# A minibinder against a Streptomyces LuxR-family regulator

The starting design was a helical minibinder of 89 residues, set against a LuxR-family regulatory protein from Streptomyces, possibly a single domain of it. All structures and outcomes here were computed, and none was tested by experiment.

Target sequence: MANCRCANGLIEPLTQRELDVVRLVARGRTNEELSTELYVTLSTVKTHLGNIQRKLATRNRVEIAAWAWENGICTGDQD

Starting design: SSAEEEEAFRELKDALRSYLELYLRSRRNPRQLEAAGAAFIAQARDDGIPPELAEEVLDEIIERLERTSPDSVAVENLRELKREARAQQ

Backbone model:
Amino acid sequence: MANCRCANGLIEPLTQRELDVVRLVARGRTNEELSTELYVTLSTVKTHLGNIQRKLATRNRVEIAAWAWENGICTGDQD
Amino acid sequence: SSAEEEEAFRELKDALRSYLELYLRSRRNPRQLEAAGAAFIAQARDDGIPPELAEEVLDEIIERLERTSPDSVAVENLRELKREARAQQ
């Protein structure tokens, strides 16, 4: 699982699905594109983003993307 | 509320500006800055931010980057991103 540095000292890892979302977010996908590419509803996409933002202590997609690049999660972008 | 929306957009702008600073220190991967710009546009769109306001921020980032790296791949990538975002209006 990817390294997650939560403020509380306990690391709650991202699930595989959440990692898939992070990778696509790091490439600039919208909610609709996430829904389409992952075969989930928009409501489910928003839930994943909320959980990711909580686990990473990030507030928006730009901060998620920054985390992904800093932690080598953007493997689908031709490292 | 309007205050919450304004704060969220301010936070989003600050995140992109901070990312520019990170990129300028390393300069290793121009696609990193392009990806951050794309994430910014996607977030602004999903938040209902007027495209004109999002474009103003991208213009700021491009201007700052041009002052240190004119005609760089990073500048061209951000300009292309801006054109693509505008075409999707």

The binder sat on the target through its first two helices. In helix 1, Glu11 formed a salt bridge with target Arg59, while Leu12, Ala15 and Tyr19 lay along the target from Asn60 to Ala66. Helix 2 ran from target Trp69, met by binder Gln32 and Ala35, past target Val62, met by Ala39 and Phe40. It continued to target Thr30, Asn31 and Arg61, where binder Ala42, Gln43 and Asp46 sat.

Each mutant was made from, and compared with, the working design, meaning the best one so far. All changes were in the binder.

## Helix 2 beside target Asn31 and Arg61

The first mutant combined alanine 42 to glutamate with aspartate 46 to tyrosine. Ala42 had rested on target Thr30, and Asp46 had hydrogen bonded to target Asn31 and formed a salt bridge with target Arg61. The pair was predicted to be neutral for binding and was not kept. Tyr46 retained a hydrogen bond to target Asn31 and touched target Lys46, while Glu42 reached the target's Arg61 and Asn31 backbone. The glutamate may have made up for the lost aspartate.

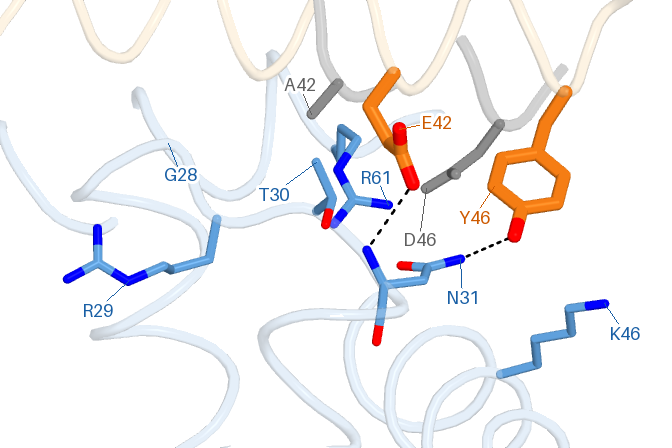
Alanine 42 to glutamate and aspartate 46 to tyrosine near target Thr30, Asn31, Lys46 and Arg61, with old side chains gray, new ones orange and target residues blue. Dashes in these pictures mark polar contacts in a single prediction; the text goes by what most predictions agree on, which may be fewer bonds.

Glutamine 43 to phenylalanine came with asparagine 77 to aspartate. Gln43 had lain against target Asn60 and Arg61, hydrogen bonding to the latter's backbone, and Asn77 in helix 4 had no lasting target contact. Here the changes lowered predicted binding sharply. Phe43 touched only target Arg61, and the binder shifted, breaking the salt bridge from its Glu11 to target Arg59. A ring unable to replace the amide's hydrogen bond was a plausible cause, though the two changes were not separated.

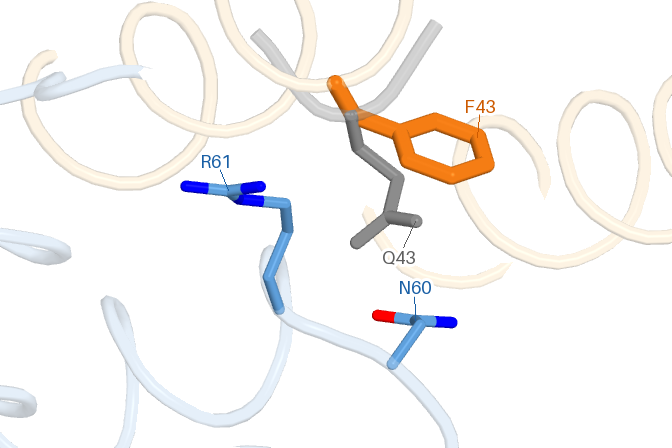
Glutamine 43 to phenylalanine, with target Asn60 and Arg61.

## The Trp69 edge and an outer loop

The next mutant was asparagine 29 to tyrosine, in the loop before helix 2, where Asn29 had grazed target Trp69. The prediction called for reduced binding. Tyr29 only brushed target Asp79, and such faint contacts did not explain the loss.

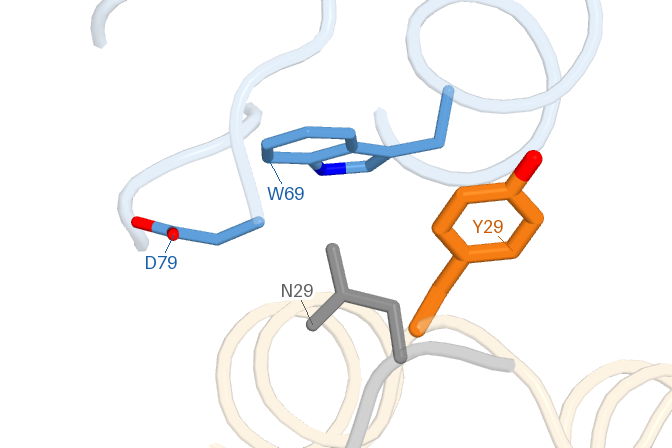
Asparagine 29 to tyrosine, with target Trp69 and Asp79.

Proline 50 to serine, in a loop, was paired with glutamate 55 to methionine, in helix 3. Neither old residue had held a contact with the target. As a result of the pair, predicted affinity was neither gained nor lost, and the working design stayed as it was. Both new residues also remained off the interface, which probably explained the indifference despite some rearranged packing elsewhere.

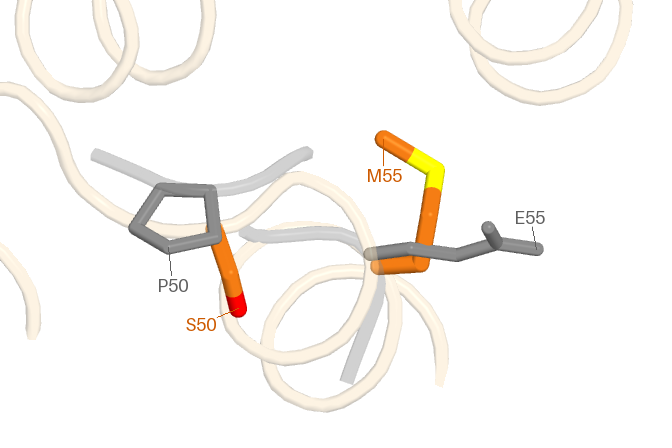
Proline 50 to serine and glutamate 55 to methionine, with no target residue near enough to draw.

Glutamine 32 to alanine altered a residue early in helix 2 that had leaned on target Trp69. The takeaway was that predicted binding improved, and this mutant became the working design. Ala32 still met the tryptophan. Binder Tyr19 gained packing and a hydrogen bond with target Glu70, and binder Gln43 gained a hydrogen bond to target Arg61. The short, helix-favoring side chain may have let both helices settle more comfortably.

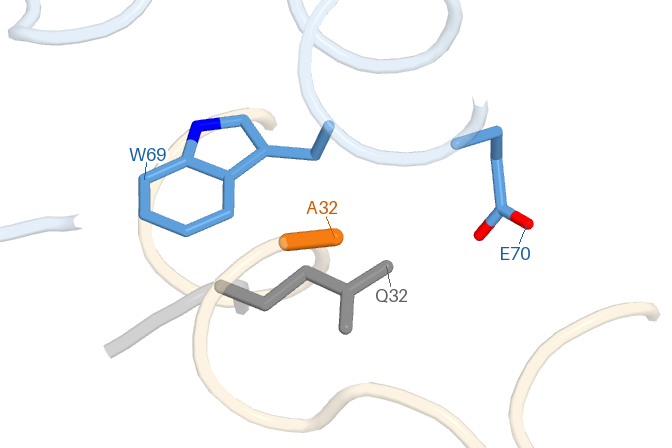
Glutamine 32 to alanine, with target Trp69 and Glu70.

## The later turns of helix 2, and helix 4

Alanine 42 to aspartate was combined with aspartate 46 to glutamate. Ala42 had sat against target Gly28 and Thr30, and Asp46 had touched target Thr30 while bonding to the target's Asn31 backbone and Arg61. The predicted direction for binding was steeply downward. The binder could no longer be placed with confidence, so no new contacts could be read. Position 46 was still acidic, which suggested that charge alone was not enough, although either change could have been responsible.

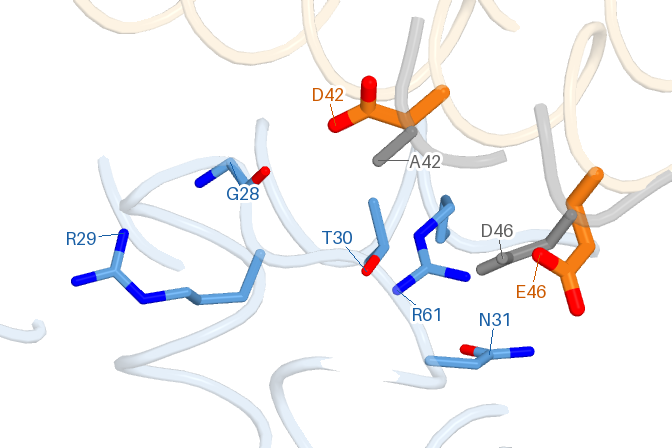
Alanine 42 to aspartate and aspartate 46 to glutamate, with target Gly28, Thr30, Asn31 and Arg61.

Arginine 83 to glutamate reversed a charge in helix 4, at a residue with no regular target contact. It was predicted to be neutral for binding and was set aside. Glu83 made no contact either, so this charge seemed to matter little.

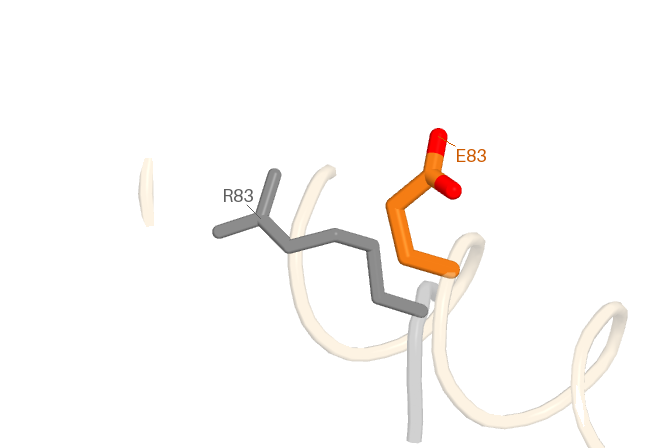
Arginine 83 to glutamate, with no target residue within drawing range.

Aspartate 46 to histidine, made alone, replaced the residue that engaged target Thr30, Asn31 and Arg61. Here modelled binding fell greatly. No reliable placement of the binder emerged. Histidine lacks the negative charge needed to pair with arginine, and unlike the earlier tyrosine it had no Glu42 nearby to compensate. Together, the variants suggested that this patch needed a precisely positioned acid.

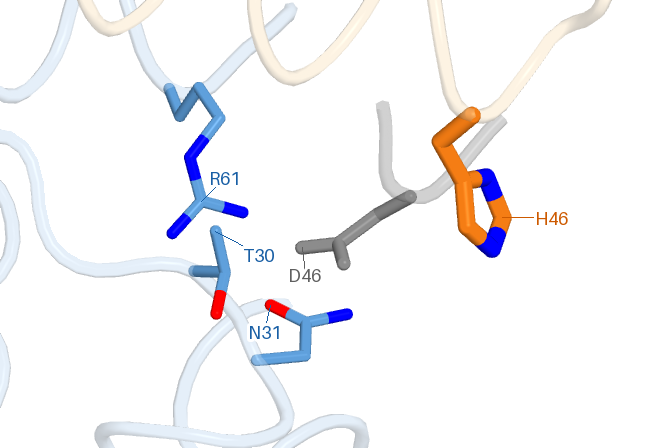
Aspartate 46 to histidine, with target Thr30, Asn31 and Arg61.

Phenylalanine 40 to tryptophan enlarged a side chain that had rested on target Val62. The computed call was much reduced binding. Trp40 still touched the valine, but binder Tyr19 lost its hold on target Glu70. The larger ring may have disturbed the way the two binder helices fitted together.

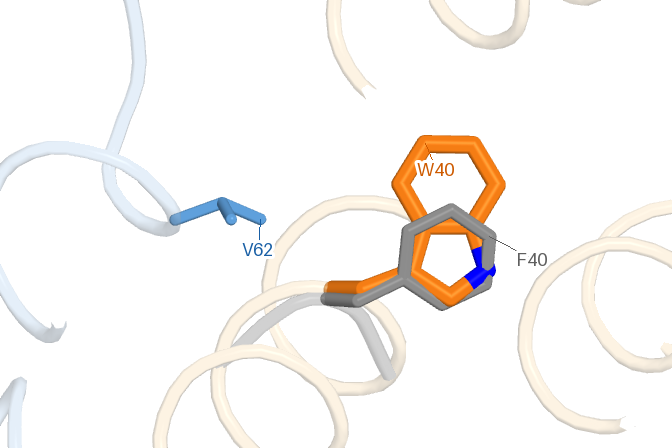
Phenylalanine 40 to tryptophan, with target Val62.

## Helix 1 and the approach to Trp69

Phenylalanine 9 to valine came with arginine 31 to proline. Phe9 in helix 1 had no persistent target contact, and Arg31 had only skimmed target Trp69 and Asp77. With these changes, predicted affinity was gained, and both passed into the working design. Val9 stayed clear of the target, while Pro31 packed against target Trp69. Helix 1 also exchanged contacts: its Ser18 hydrogen bonded to target Asn60 and Glu63, and its Leu12 and Ala15 eased off target Val62. Proline suits the first turn of a helix and stacks well on aromatic rings, but neither change was tested alone.

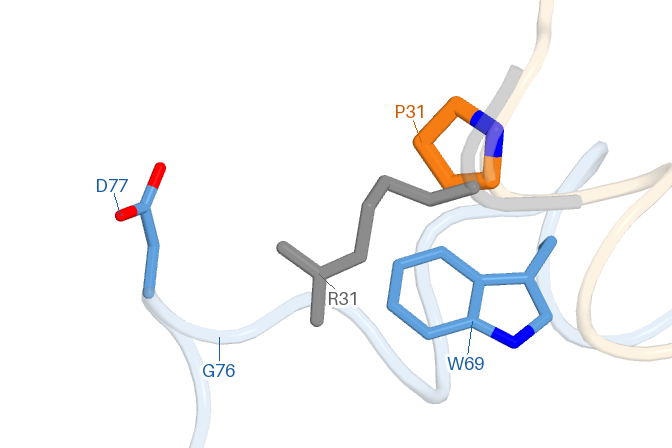
Arginine 31 to proline, with target Trp69, Gly76 and Asp77.

Asparagine 29 to tyrosine was tried on this working design, where Asn29 had no steady contact with the target. The upshot was that predicted binding deteriorated badly. Tyr29 found no lasting partner either, so the contacts offered no explanation.

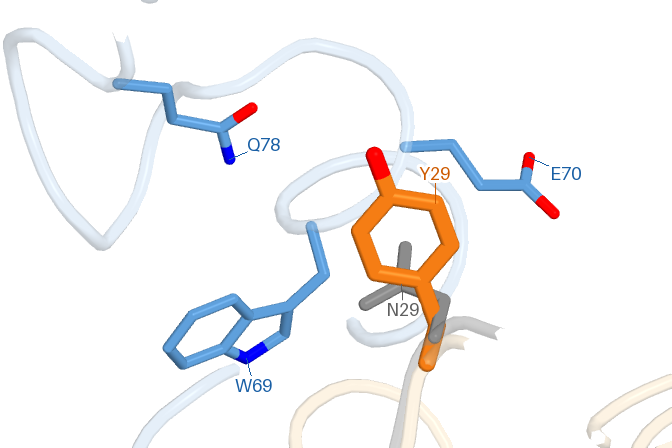
Asparagine 29 to tyrosine, with target Trp69, Glu70 and Gln78.

Leucine 22 to tyrosine changed a helix 1 residue that had lain on target Ala66. Predicted binding moved strongly downward. Tyr22 lay against target Glu70 instead, and binder Arg45 lost touch with target Thr30. The long ring with its polar tip probably fitted poorly over the small, nonpolar alanine.

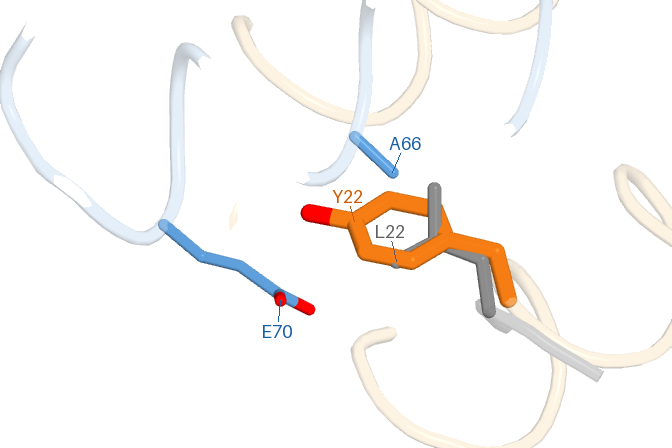
Leucine 22 to tyrosine, with target Ala66 and Glu70.

## The target's helix from Arg61 to Glu70

Glutamate 34 to arginine was paired with glutamine 43 to methionine, both in helix 2. Glu34 had made no sustained target contact, and Gln43 had packed against target Arg61. The pair was predicted to be unfavorable for binding. Arg34 remained off the target, while Met43 touched target Asn60 as well as Arg61. The extra packing may have been a poor trade for an amide in polar surroundings, though this mutant could not divide the blame.

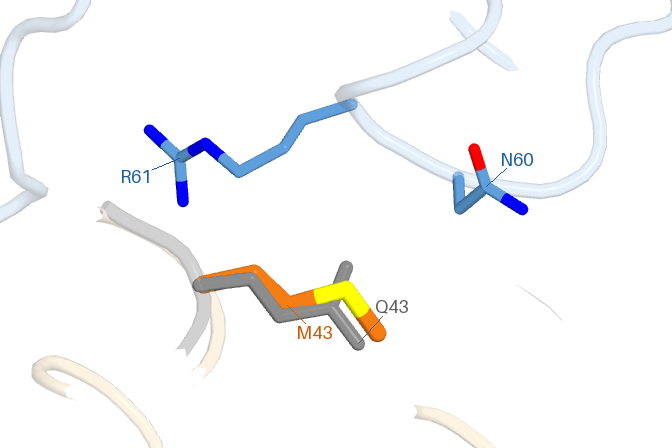
Glutamine 43 to methionine, with target Asn60 and Arg61.

Alanine 15 to glycine removed a helix 1 methyl group from a residue lightly touching target Asn60 and Val62. Here the change lowered expected binding by a wide margin. Gly15 kept the same faint contacts, so the cost may have come from glycine's tendency to loosen a helix.

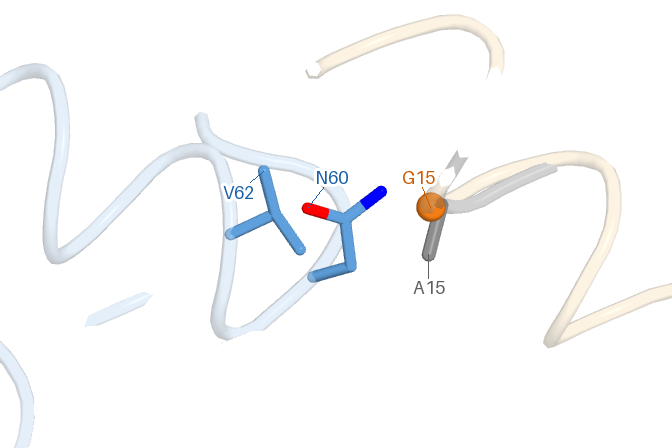
Alanine 15 to glycine, with target Asn60 and Val62.

Leucine 22 to isoleucine reshaped the side chain over target Ala66 without altering its size. The prediction was enhanced binding, and Ile22 joined the working design. It covered both Val62 and Ala66 of the target, and binder Ala35 gained contact with target Ala65. Branching closer to the backbone seemed to suit this nonpolar patch better than either leucine or tyrosine.

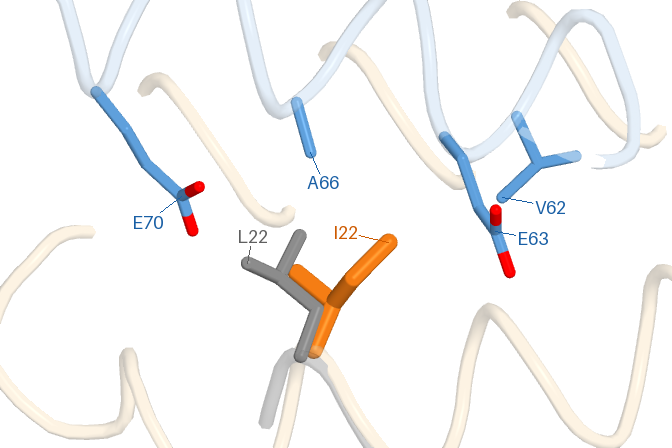
Leucine 22 to isoleucine, with target Val62, Glu63, Ala66 and Glu70.

Asparagine 29 to tyrosine was then made with Ile22 in place, where Asn29 had just brushed target Glu70. As a result, much predicted affinity was lost. Tyr29 did pack on target Trp69, but binder Ser18 lost a hydrogen bond to target Arg59. Since tyrosine fared worse in every background, whatever it touched, asparagine may have been supporting the shape of the binder's own loop.

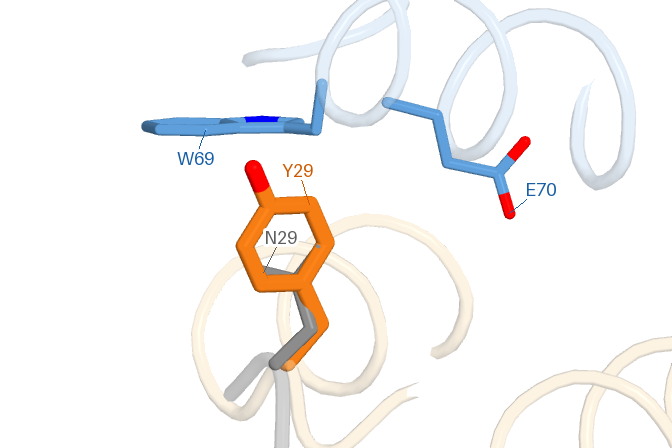
Asparagine 29 to tyrosine, with target Trp69 and Glu70.

## Helix 3 and the contact face of helix 2

Leucine 53 to methionine altered a helix 3 residue that lay away from the target. The takeaway was that computed binding held steady, and the change was not carried forward. Met53 likewise stayed off the interface, although binder Ala32 picked up a contact with target Ala66. One nonpolar side chain apparently stood in adequately for another.

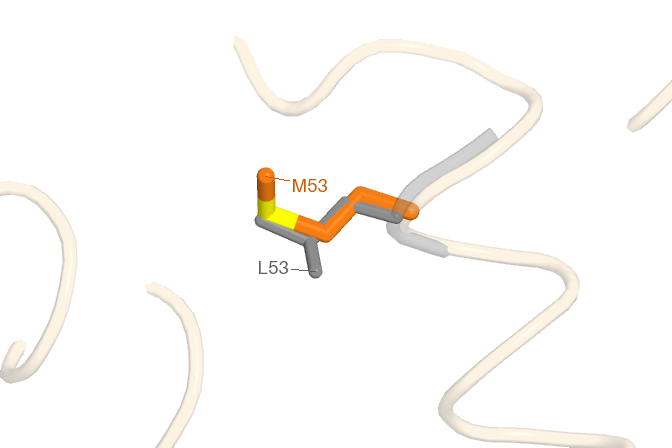
Leucine 53 to methionine, with no target residue close enough to show.

Alanine 32 to phenylalanine came with glutamine 43 to arginine. Ala32 had lightly touched target Ala66, Trp69 and Glu70, and Gln43 had rested on target Arg61. The direction of predicted binding was sharply down. The binder's position became uncertain. Phe32 may have crowded the interface, Arg43 may have been repelled by target Arg61, or both may have contributed.

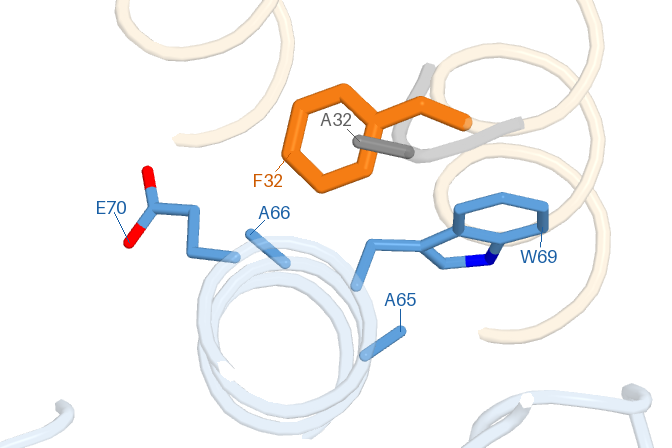
Alanine 32 to phenylalanine, with target Ala65, Ala66, Trp69 and Glu70.

Glutamine 43 to methionine was also made alone, replacing the amide that lay against target Arg61. It was predicted to be highly unfavorable for binding. Met43 packed on the same arginine, so the contacts did not account for the drop. With the other variants here, it suggested a preference for a neutral, polar side chain.

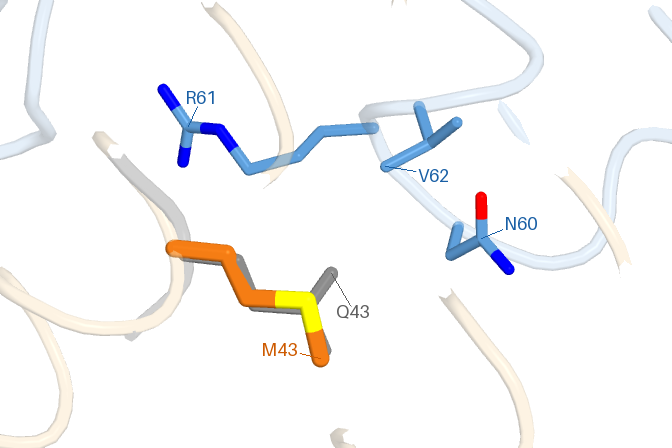
Glutamine 43 to methionine, with target Asn60, Arg61 and Val62.

## The final design and the target's preferences

The best design carried glutamine 32 to alanine, phenylalanine 9 to valine, arginine 31 to proline and leucine 22 to isoleucine. It was predicted to bind far better than the start, with a confidently modelled interface.

Final design: SSAEEEEAVRELKDALRSYLEIYLRSRRNPPALEAAGAAFIAQARDDGIPPELAEEVLDEIIERLERTSPDSVAVENLRELKREARAQQ

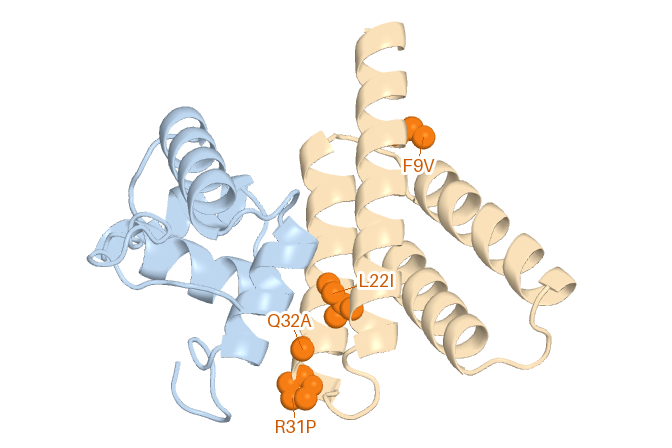
The whole final complex, with the target pale blue, the binder pale orange and side chains that differ from the start as orange spheres.

The predictions favored compact, nonpolar side chains along the target's helix. Binder Ile22 covered target Val62 and Ala66, Pro31 and Ala35 met target Trp69, and Ala39 rested on target Arg61 and Val62. Alanine was preferred to glutamine at binder position 32.

Polar contacts surrounded this center. The predictions favored a short acid at binder position 46, paired with target Arg61 and the Asn31 backbone, with Gln43 and a small Ala42 alongside. In the final model, binder Ser18 hydrogen bonded to target Arg59, Asn60 and Glu63, and binder Glu21 paired with target Arg59. Binder Arg25 and Ser26 engaged target Glu70. These helix 1 and loop residues were never varied.

The predictions argued against larger aromatic residues at binder positions 22, 29 and 40, glycine at 15, replacing Gln43, and giving up Asp46 without a compensating acid. The changes tried at positions 50, 53, 55 and 83, away from the interface, made little predicted difference.